Exploring substitutions in a minibinder against Imm1

The target is the immunity protein Imm1 from Saccharothrix ecbatanensis, possibly a single domain of it. All structures and binding effects here are model predictions, and none has been measured.

Target sequence: MDHTEWETMMYVGDSEFRVTQEGPHPNHQLRVSVRPAYGFAALNYMDQEDPHLTIANSYNPIRPVPDVDLIFSGSTGTVFPRTAAISIVDARSALVEWLMTRKRPSCIQWRPYDAY

Starting binder, 94 residues: SFIIDAYPDEDKDENGNTVITIILYVNYDEDEDEETVIEFLKEVVKDIMKKAGIPYDESEPPFSFAISSEQDGKTFTQTFLAIKGNIWIIIIIR

The two are predicted to dock like this:
Amino acid sequence: MDHTEWETMMYVGDSEFRVTQEGPHPNHQLRVSVRPAYGFAALNYMDQEDPHLTIANSYNPIRPVPDVDLIFSGSTGTVFPRTAAISIVDARSALVEWLMTRKRPSCIQWRPYDAY
Amino acid sequence: SFIIDAYPDEDKDENGNTVITIILYVNYDEDEDEETVIEFLKEVVKDIMKKAGIPYDESEPPFSFAISSEQDGKTFTQTFLAIKGNIWIIIIIR
């Protein structure tokens, strides 16, 4: 068992975990995927206590959409929708806002995560 | 490319003060340059310090990134940043 994952989970409150028989697992609250060579990033926000927008992706209103794929999950190879790709500067601003407030960042636009 | 997963936590210290710990898991693929990842994280911390009113001296930053791993192929880097004395940020690069 990866001891680092277990110790890190102990720093996240109970509302930040989903509990299984193998122990608590962290729910990510904010995922930022960055592709520095292309200058784009995408974010996924999750807060199970947010009744209006529990899971959301960043949203880029500008068209045409960036011609870049951003990895959502490395283990499955899933990518963000290209409408989620925003500038790295904006993604960093959103991450900083979340770190400071622990609320969904207001400095960027969001759309509901619609897995299907 | 690299991925950051961020998790907040809230607890109390021995004096009853609220302590907020935010943990960043950072994963990058083998094609990504670790220096690029660290530079992005430094900019994040710099922005936080600026918003918190904490002076940041780029020649002498108040934190450092260190990688300690030659066993099991696992890499850890931890940085603690106290914002207003009750918020801690822990960065783990894997």

The binder's first strand pairs with a target strand, with Phe2, Ile4 and Ala6 making backbone hydrogen bonds along target Gln29 to Val34. Binder Asp5 forms a salt bridge with target Arg31. The binder's first helix lays Phe40, Val44 and Ile48 against a target helical surface that includes Leu95, Val96 and Leu99, while binder Asp47 pairs with target Arg92. All substitutions are in the binder, and each variant is built on and compared with the best design so far.

Would D9E/E32S tighten or loosen the grip on the target? Prediction: neither, likely. The pose shifts, and Glu9 in the first strand grazes target Phe17 much as Asp9 grazed target Tyr11. Loop residue 32, shortened to serine, gives up most of its contact with target Pro36, apparently at little cost. The starting design stays.

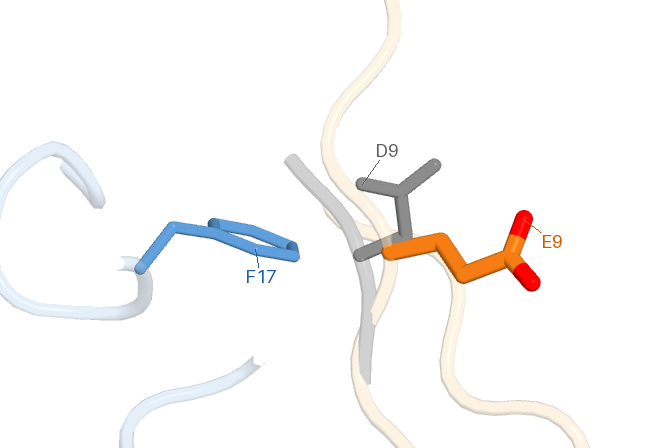
D9E near target Phe17, with the old binder laid onto the new pose; close-ups show old side chains in gray, new ones in orange and target residues in blue. Dashes in these pictures mark polar contacts in a single prediction; the text counts only contacts that most of the models share.

Is D9Y an upgrade? Prediction: no, more of a sidegrade. The pose shifts, and the tyrosine finds no lasting partner to replace aspartate's faint contact with target Tyr11. A larger side chain seems to offer little with nothing to rest on, and it is not kept.

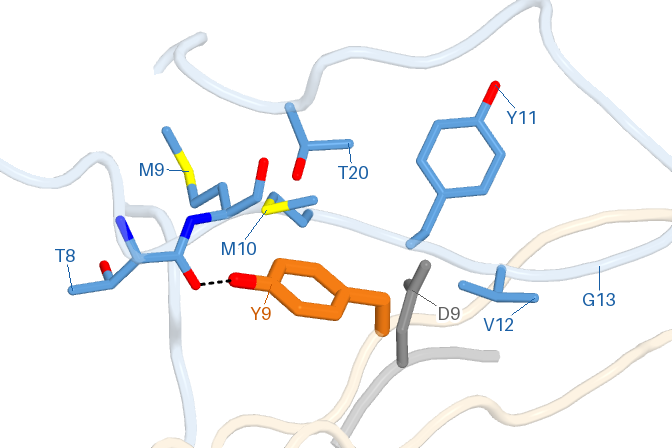
D9Y with target residues Thr8 to Gly13 and Thr20.

Does F2V/D9F undermine what the best design so far does well against the target? Prediction: yes, it undermines it. Val2 keeps the backbone hydrogen bond to target Val34 and still touches target Pro36, but no longer packs against Val34 as the ring did. Phe9 finds no stable contact, and the pose shifts. The lost packing is a plausible cause, though the substitutions are not separated.

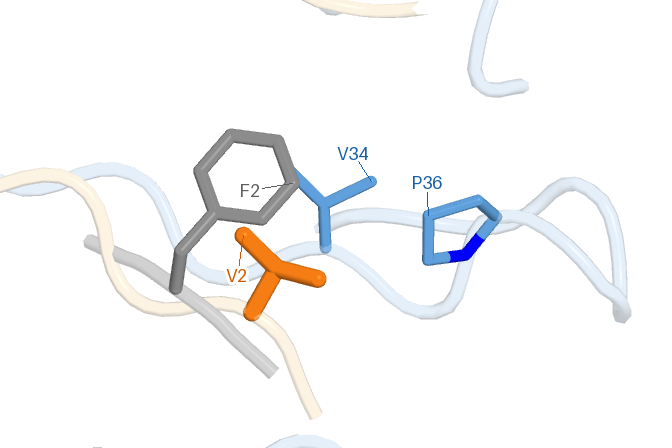
F2V beside target Val34 and Pro36.

Is the F40I/F76E variant worth pursuing for binding? Prediction: no, it binds far worse. No reliable binding arrangement emerges. Phe40 had reached from the helix to target Val34, Ile88, Arg92 and Leu95, a span isoleucine may be unable to fill. Phe76, in the fourth strand, had no regular target contact, but a charge there could disturb the binder's fold.

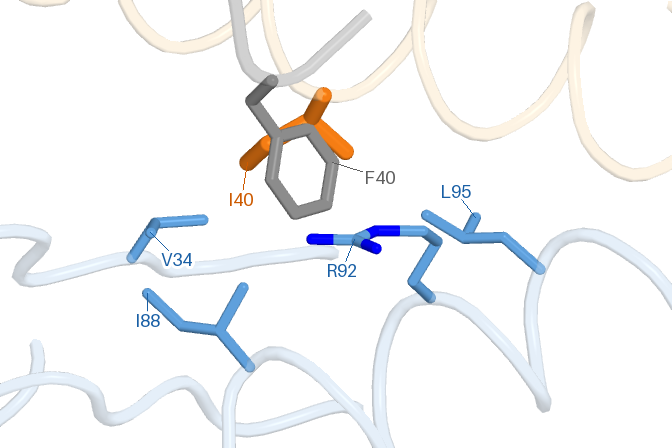
F40I with target Val34, Ile88, Arg92 and Leu95.

Would P8V help or hurt the interaction with the target? Prediction: help. Val8 keeps proline's contacts with target Trp98 and Arg102 and leaves target Gln29. The pose shifts and binder Ile20, Ile22 and Ile48 lose some packing, so the contacts do not explain the gain. Valine suits a strand better than proline and restores a backbone NH, which may be the reason. P8V is carried forward.

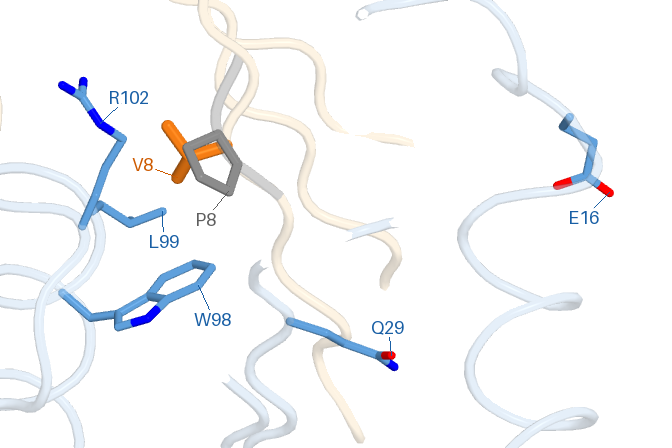
P8V with target Gln29, Trp98, Leu99 and Arg102.

Would I4K/V44I tighten or loosen the grip? Prediction: loosen it greatly. The binder no longer settles convincingly on the target. Ile4 had hydrogen-bonded through its backbone to target Val32, and helix residue Val44 had rested on target Arg92 and Leu95. Lysine may bring an unpaired charge into the strand pairing, while isoleucine may crowd the helix contact.

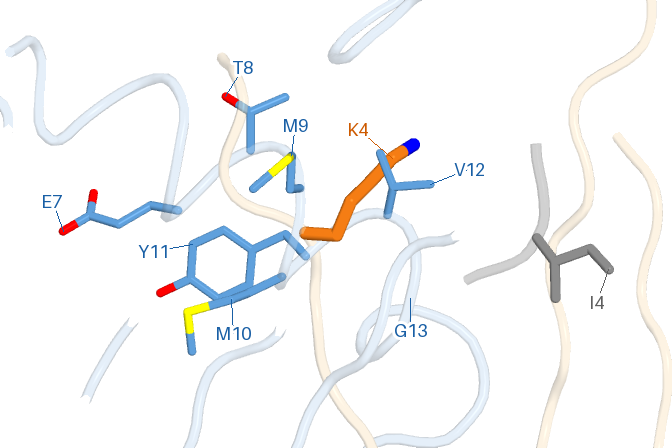
I4K laid onto the earlier design's pose, with target Glu7 to Gly13.

Is Y7P/V8I an upgrade? Prediction: no, a large downgrade. Tyr7 had packed against and hydrogen-bonded to target Gln29, whereas Pro7 only brushes target Arg102. Ile8 keeps Arg102 but loses target Trp98. The pose shifts, and binder Phe2 loses its backbone bond to target Val34. Proline may disrupt the pairing strand, though Ile8 could share the blame.

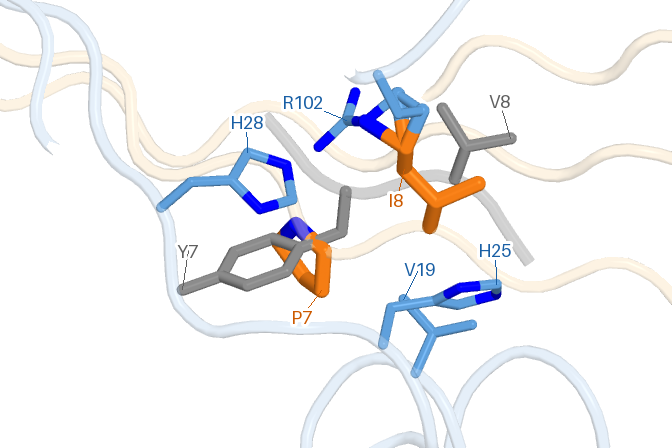
Y7P/V8I near target His28 and Arg102, with the old binder laid onto the new pose.

Does F2A/A6I undermine the best design so far? Prediction: yes, severely. Both first-strand residues keep their backbone bonds, but Ala2 loses the packing against target Val34 and Pro36. Ile6 adds target Leu95 to its contact with target Trp98, and the pose shifts. That addition may fail to repay the missing ring, or may itself wedge the surfaces apart.

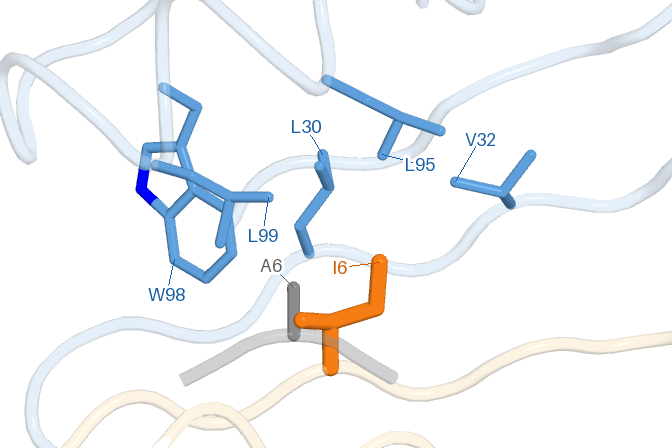
A6I with target Leu30, Val32, Leu95, Trp98 and Leu99.

Is D5E/W88I worth pursuing for binding? Prediction: yes, it binds better. Glu5 preserves the salt bridge to target Arg31, while binder Ile3 loses contact with that arginine as the pose shifts. Position 88, in the fifth strand, has no lasting target contact before or after. Glutamate's reach may ease the charge pairing, or Ile88 may act through the fold. Both are carried forward.

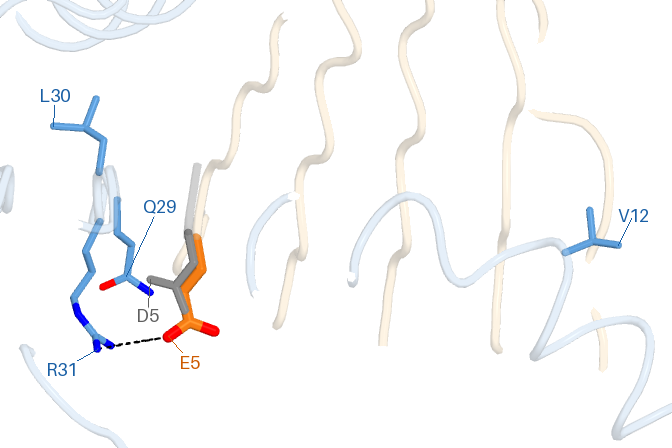
D5E with target Gln29, Leu30 and Arg31.

Would I23N/V44I help or hurt the interaction? Prediction: hurt, by a wide margin. Ile44 touches target Arg92 and Leu95 just as valine did, and second-strand position 23 has no consistent target contact in either form. Binder Ile48 gains target Leu99 as binder Leu24 loses it. These contacts explain little. Asparagine may destabilize the sheet, but V44I has appeared in both this setback and an earlier one.

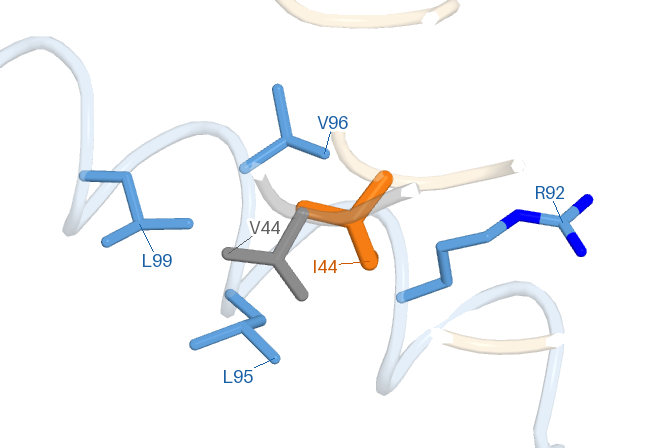
V44I with target Arg92, Leu95, Val96 and Leu99.

Would I4L/D47E tighten or loosen the grip? Prediction: loosen it considerably. Leu4 keeps the backbone bond to target Val32 and adds packing there. On the helix, Glu47 still touches target Val96 but loses the salt bridge to target Arg92. Keeping a charge does not guarantee keeping its geometry, and the broken pair may be the cost, although leucine's different shape could also matter.

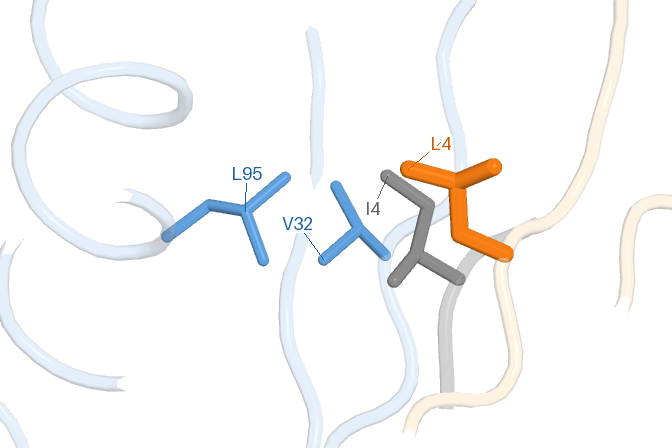
I4L beside target Val32 and Leu95.

Is E5D/I67K an upgrade? Prediction: no, a downgrade. Asp5 trades the salt bridge with target Arg31 for contact with target Pro26 and a hydrogen bond to target Gln29. The pose shifts, and binder Phe2 parts from target Val34. Loop position 67 makes no stable target contact either way. This fits a preference for glutamate without proving it, since Lys67 comes too and aspartate did reach Arg31 in the starting design.

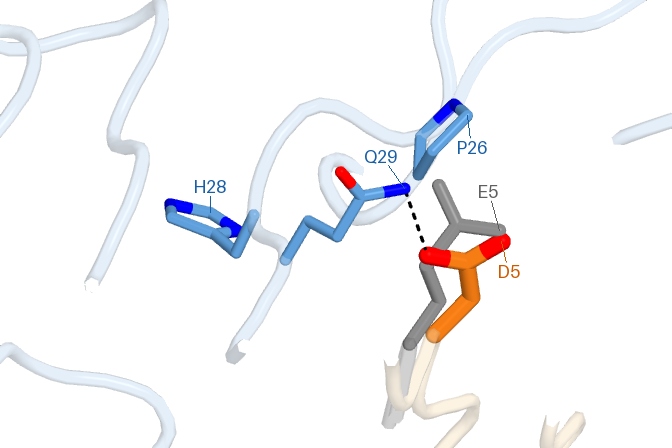
E5D with target Pro26, His28 and Gln29, the old binder laid onto the new pose.

Does I22D/V44K undermine the best design so far? Prediction: yes, drastically. No credible complex is found. Ile22, in the second strand, had packed against target Leu99, and Val44 against target Arg92 and Leu95. Both substitutions put charges on a largely nonpolar patch, and lysine may also repel the arginine. Either could be enough.

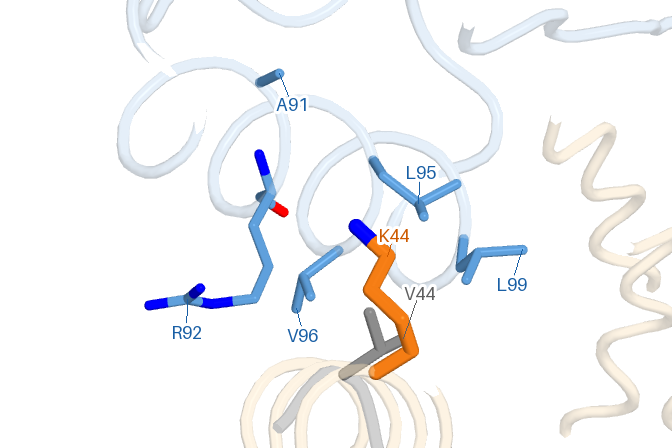
V44K laid onto the earlier design's pose, with target Arg92, Leu95, Val96 and Leu99.

Is L24A/D47G worth pursuing for binding? Prediction: no, it binds much worse. Ala24, in the second strand, no longer reaches target Leu99. Gly47 loses the salt bridge to target Arg92 and only skims target Val96, and glycine also tends to weaken helices. The pose shifts and binder Phe40 and Ile48 pick up packing, apparently too little to compensate.

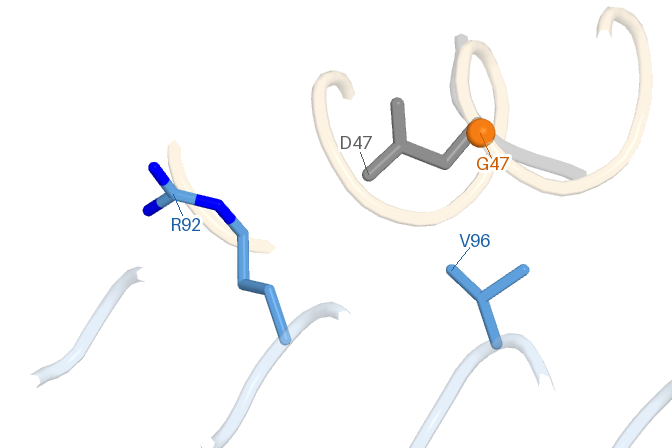
D47G beside target Arg92 and Val96.

Would F2Q help or hurt the interaction? Prediction: hurt, badly. This lone substitution leaves no trustworthy bound arrangement. Glutamine could in principle make the same backbone bond, so the likely loss is the nonpolar ring against target Val34 and Pro36. That reading also fits the variants containing Val2 and Ala2.

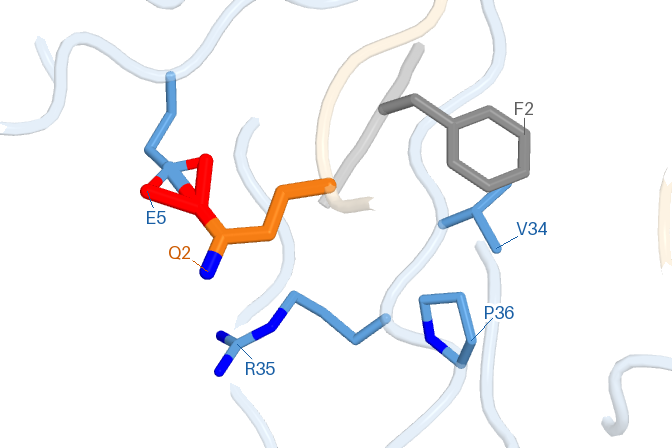
F2Q with target Val34, Arg35 and Pro36.

Would S1E tighten or loosen the grip? Prediction: loosen it. Serine, at the binder's tip, had rested on target Arg35. Glutamate keeps that contact, touches target Leu70 and Ile71, and hydrogen-bonds to target Ser33 and the Ile71 backbone. Yet it forms no salt bridge, and binder Asp9 now lies near the like-charged target Asp14. Repulsion, or partial burial of the new charge, may outweigh the additions.

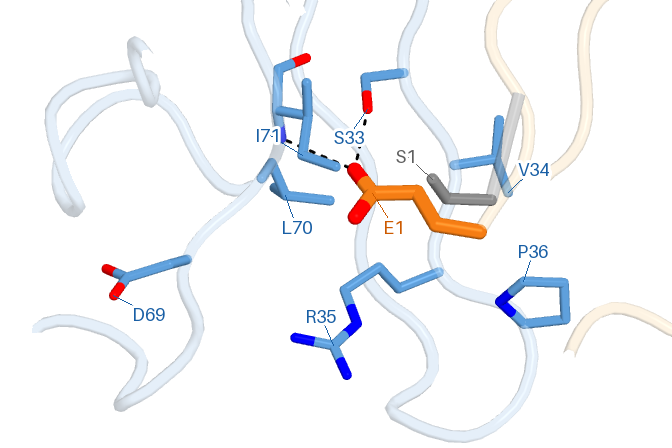
S1E with target Ser33, Arg35, Leu70 and Ile71.

Is D9E/K51M an upgrade? Prediction: no, more of a sidegrade. Glu9 just grazes target Arg102, where Asp9 had no regular partner. On the helix, Met51 packs against target Val96 and Met100 as lysine did, suggesting that this contact relies on the side chain's nonpolar length more than its charge. Neither is kept.

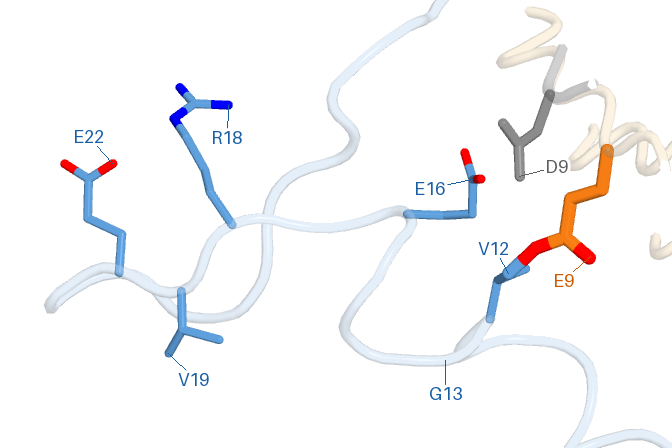
D9E with target residues including Glu16, Arg18 and Glu22.

Does D9Y/I83L undermine the best design so far? Prediction: no, it builds on it. Tyr9 lightly touches target Glu16, and fourth-strand position 83 has no lasting target contact with either side chain. Binder Glu5 adds packing against target Arg31, and binder Val8 reaches target Leu99 as binder Leu24 slips back. Removing an acid near Glu16 could help, but D9Y alone was neutral in the starting design, so Leu83 or the intervening substitutions may matter. Both are carried forward.

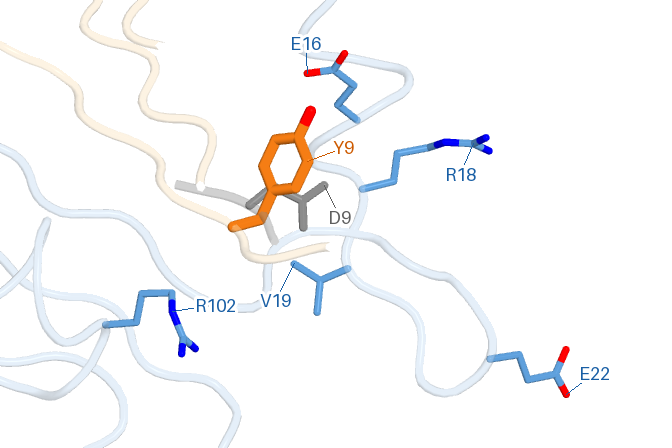
D9Y with target Glu16, Arg18 and Arg102.

Is L24F/E43I worth pursuing for binding? Prediction: no, it binds worse. Phe24 packs against target Leu95 and Leu99, where leucine only brushed Leu99. Helix residue 43 still touches target Arg92 but has lost its negative charge. The pose shifts, and the salt bridge between binder Asp47 and Arg92 breaks. The ring may displace the helix, or the arginine may favor having both acids nearby.

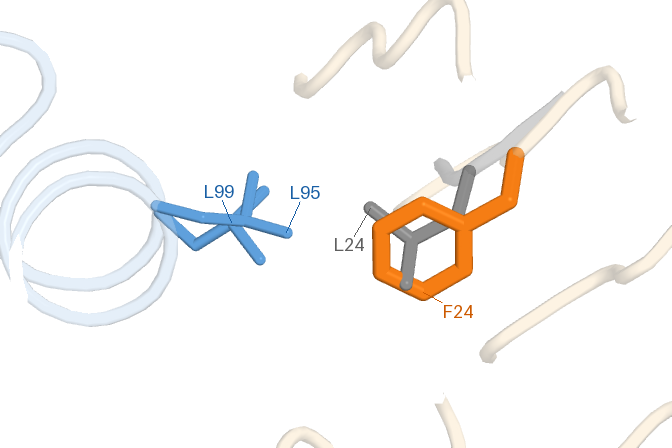
L24F beside target Leu95 and Leu99.

The best design overall carries D5E/P8V/D9Y/I83L/W88I. It is predicted to bind far better than the starting design, with a confidently modelled interface.

Final sequence: SFIIEAYVYEDKDENGNTVITIILYVNYDEDEDEETVIEFLKEVVKDIMKKAGIPYDESEPPFSFAISSEQDGKTFTQTFLALKGNIIIIIIIR

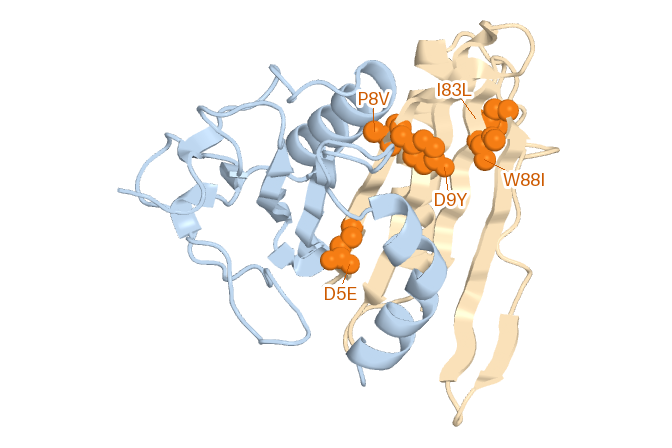
The whole final complex, with the target pale blue, the binder pale orange and side chains that differ from the start as orange spheres.

The predictions favor a binder strand whose positions 2, 4 and 6 pair with the backbone of target Val34, Val32 and Leu30. Position 2 wants a large nonpolar side chain such as phenylalanine against target Val34 and Pro36, and position 8 does better with valine than proline beside target Trp98 and Arg102. These preferences each have support from a single substitution. Paired substitutions point less firmly to Ile4, a small Ala6, Glu5 facing target Arg31 and Tyr7 against target Gln29. Position 9 appears tolerant.

Along the target's helical surface, the predictions favor nonpolar Ile22, Phe40 and Val44, with Glu43 and Asp47 beside target Arg92. Every variant that broke the Asp47 salt bridge fared worse, though each carried a second substitution. Position 51 accepts lysine or methionine against target Val96 and Met100. The models argue against proline in the pairing strand, charges at nonpolar contacts and glutamate at position 1, and they do not reliably reward a side chain merely for touching more of the target.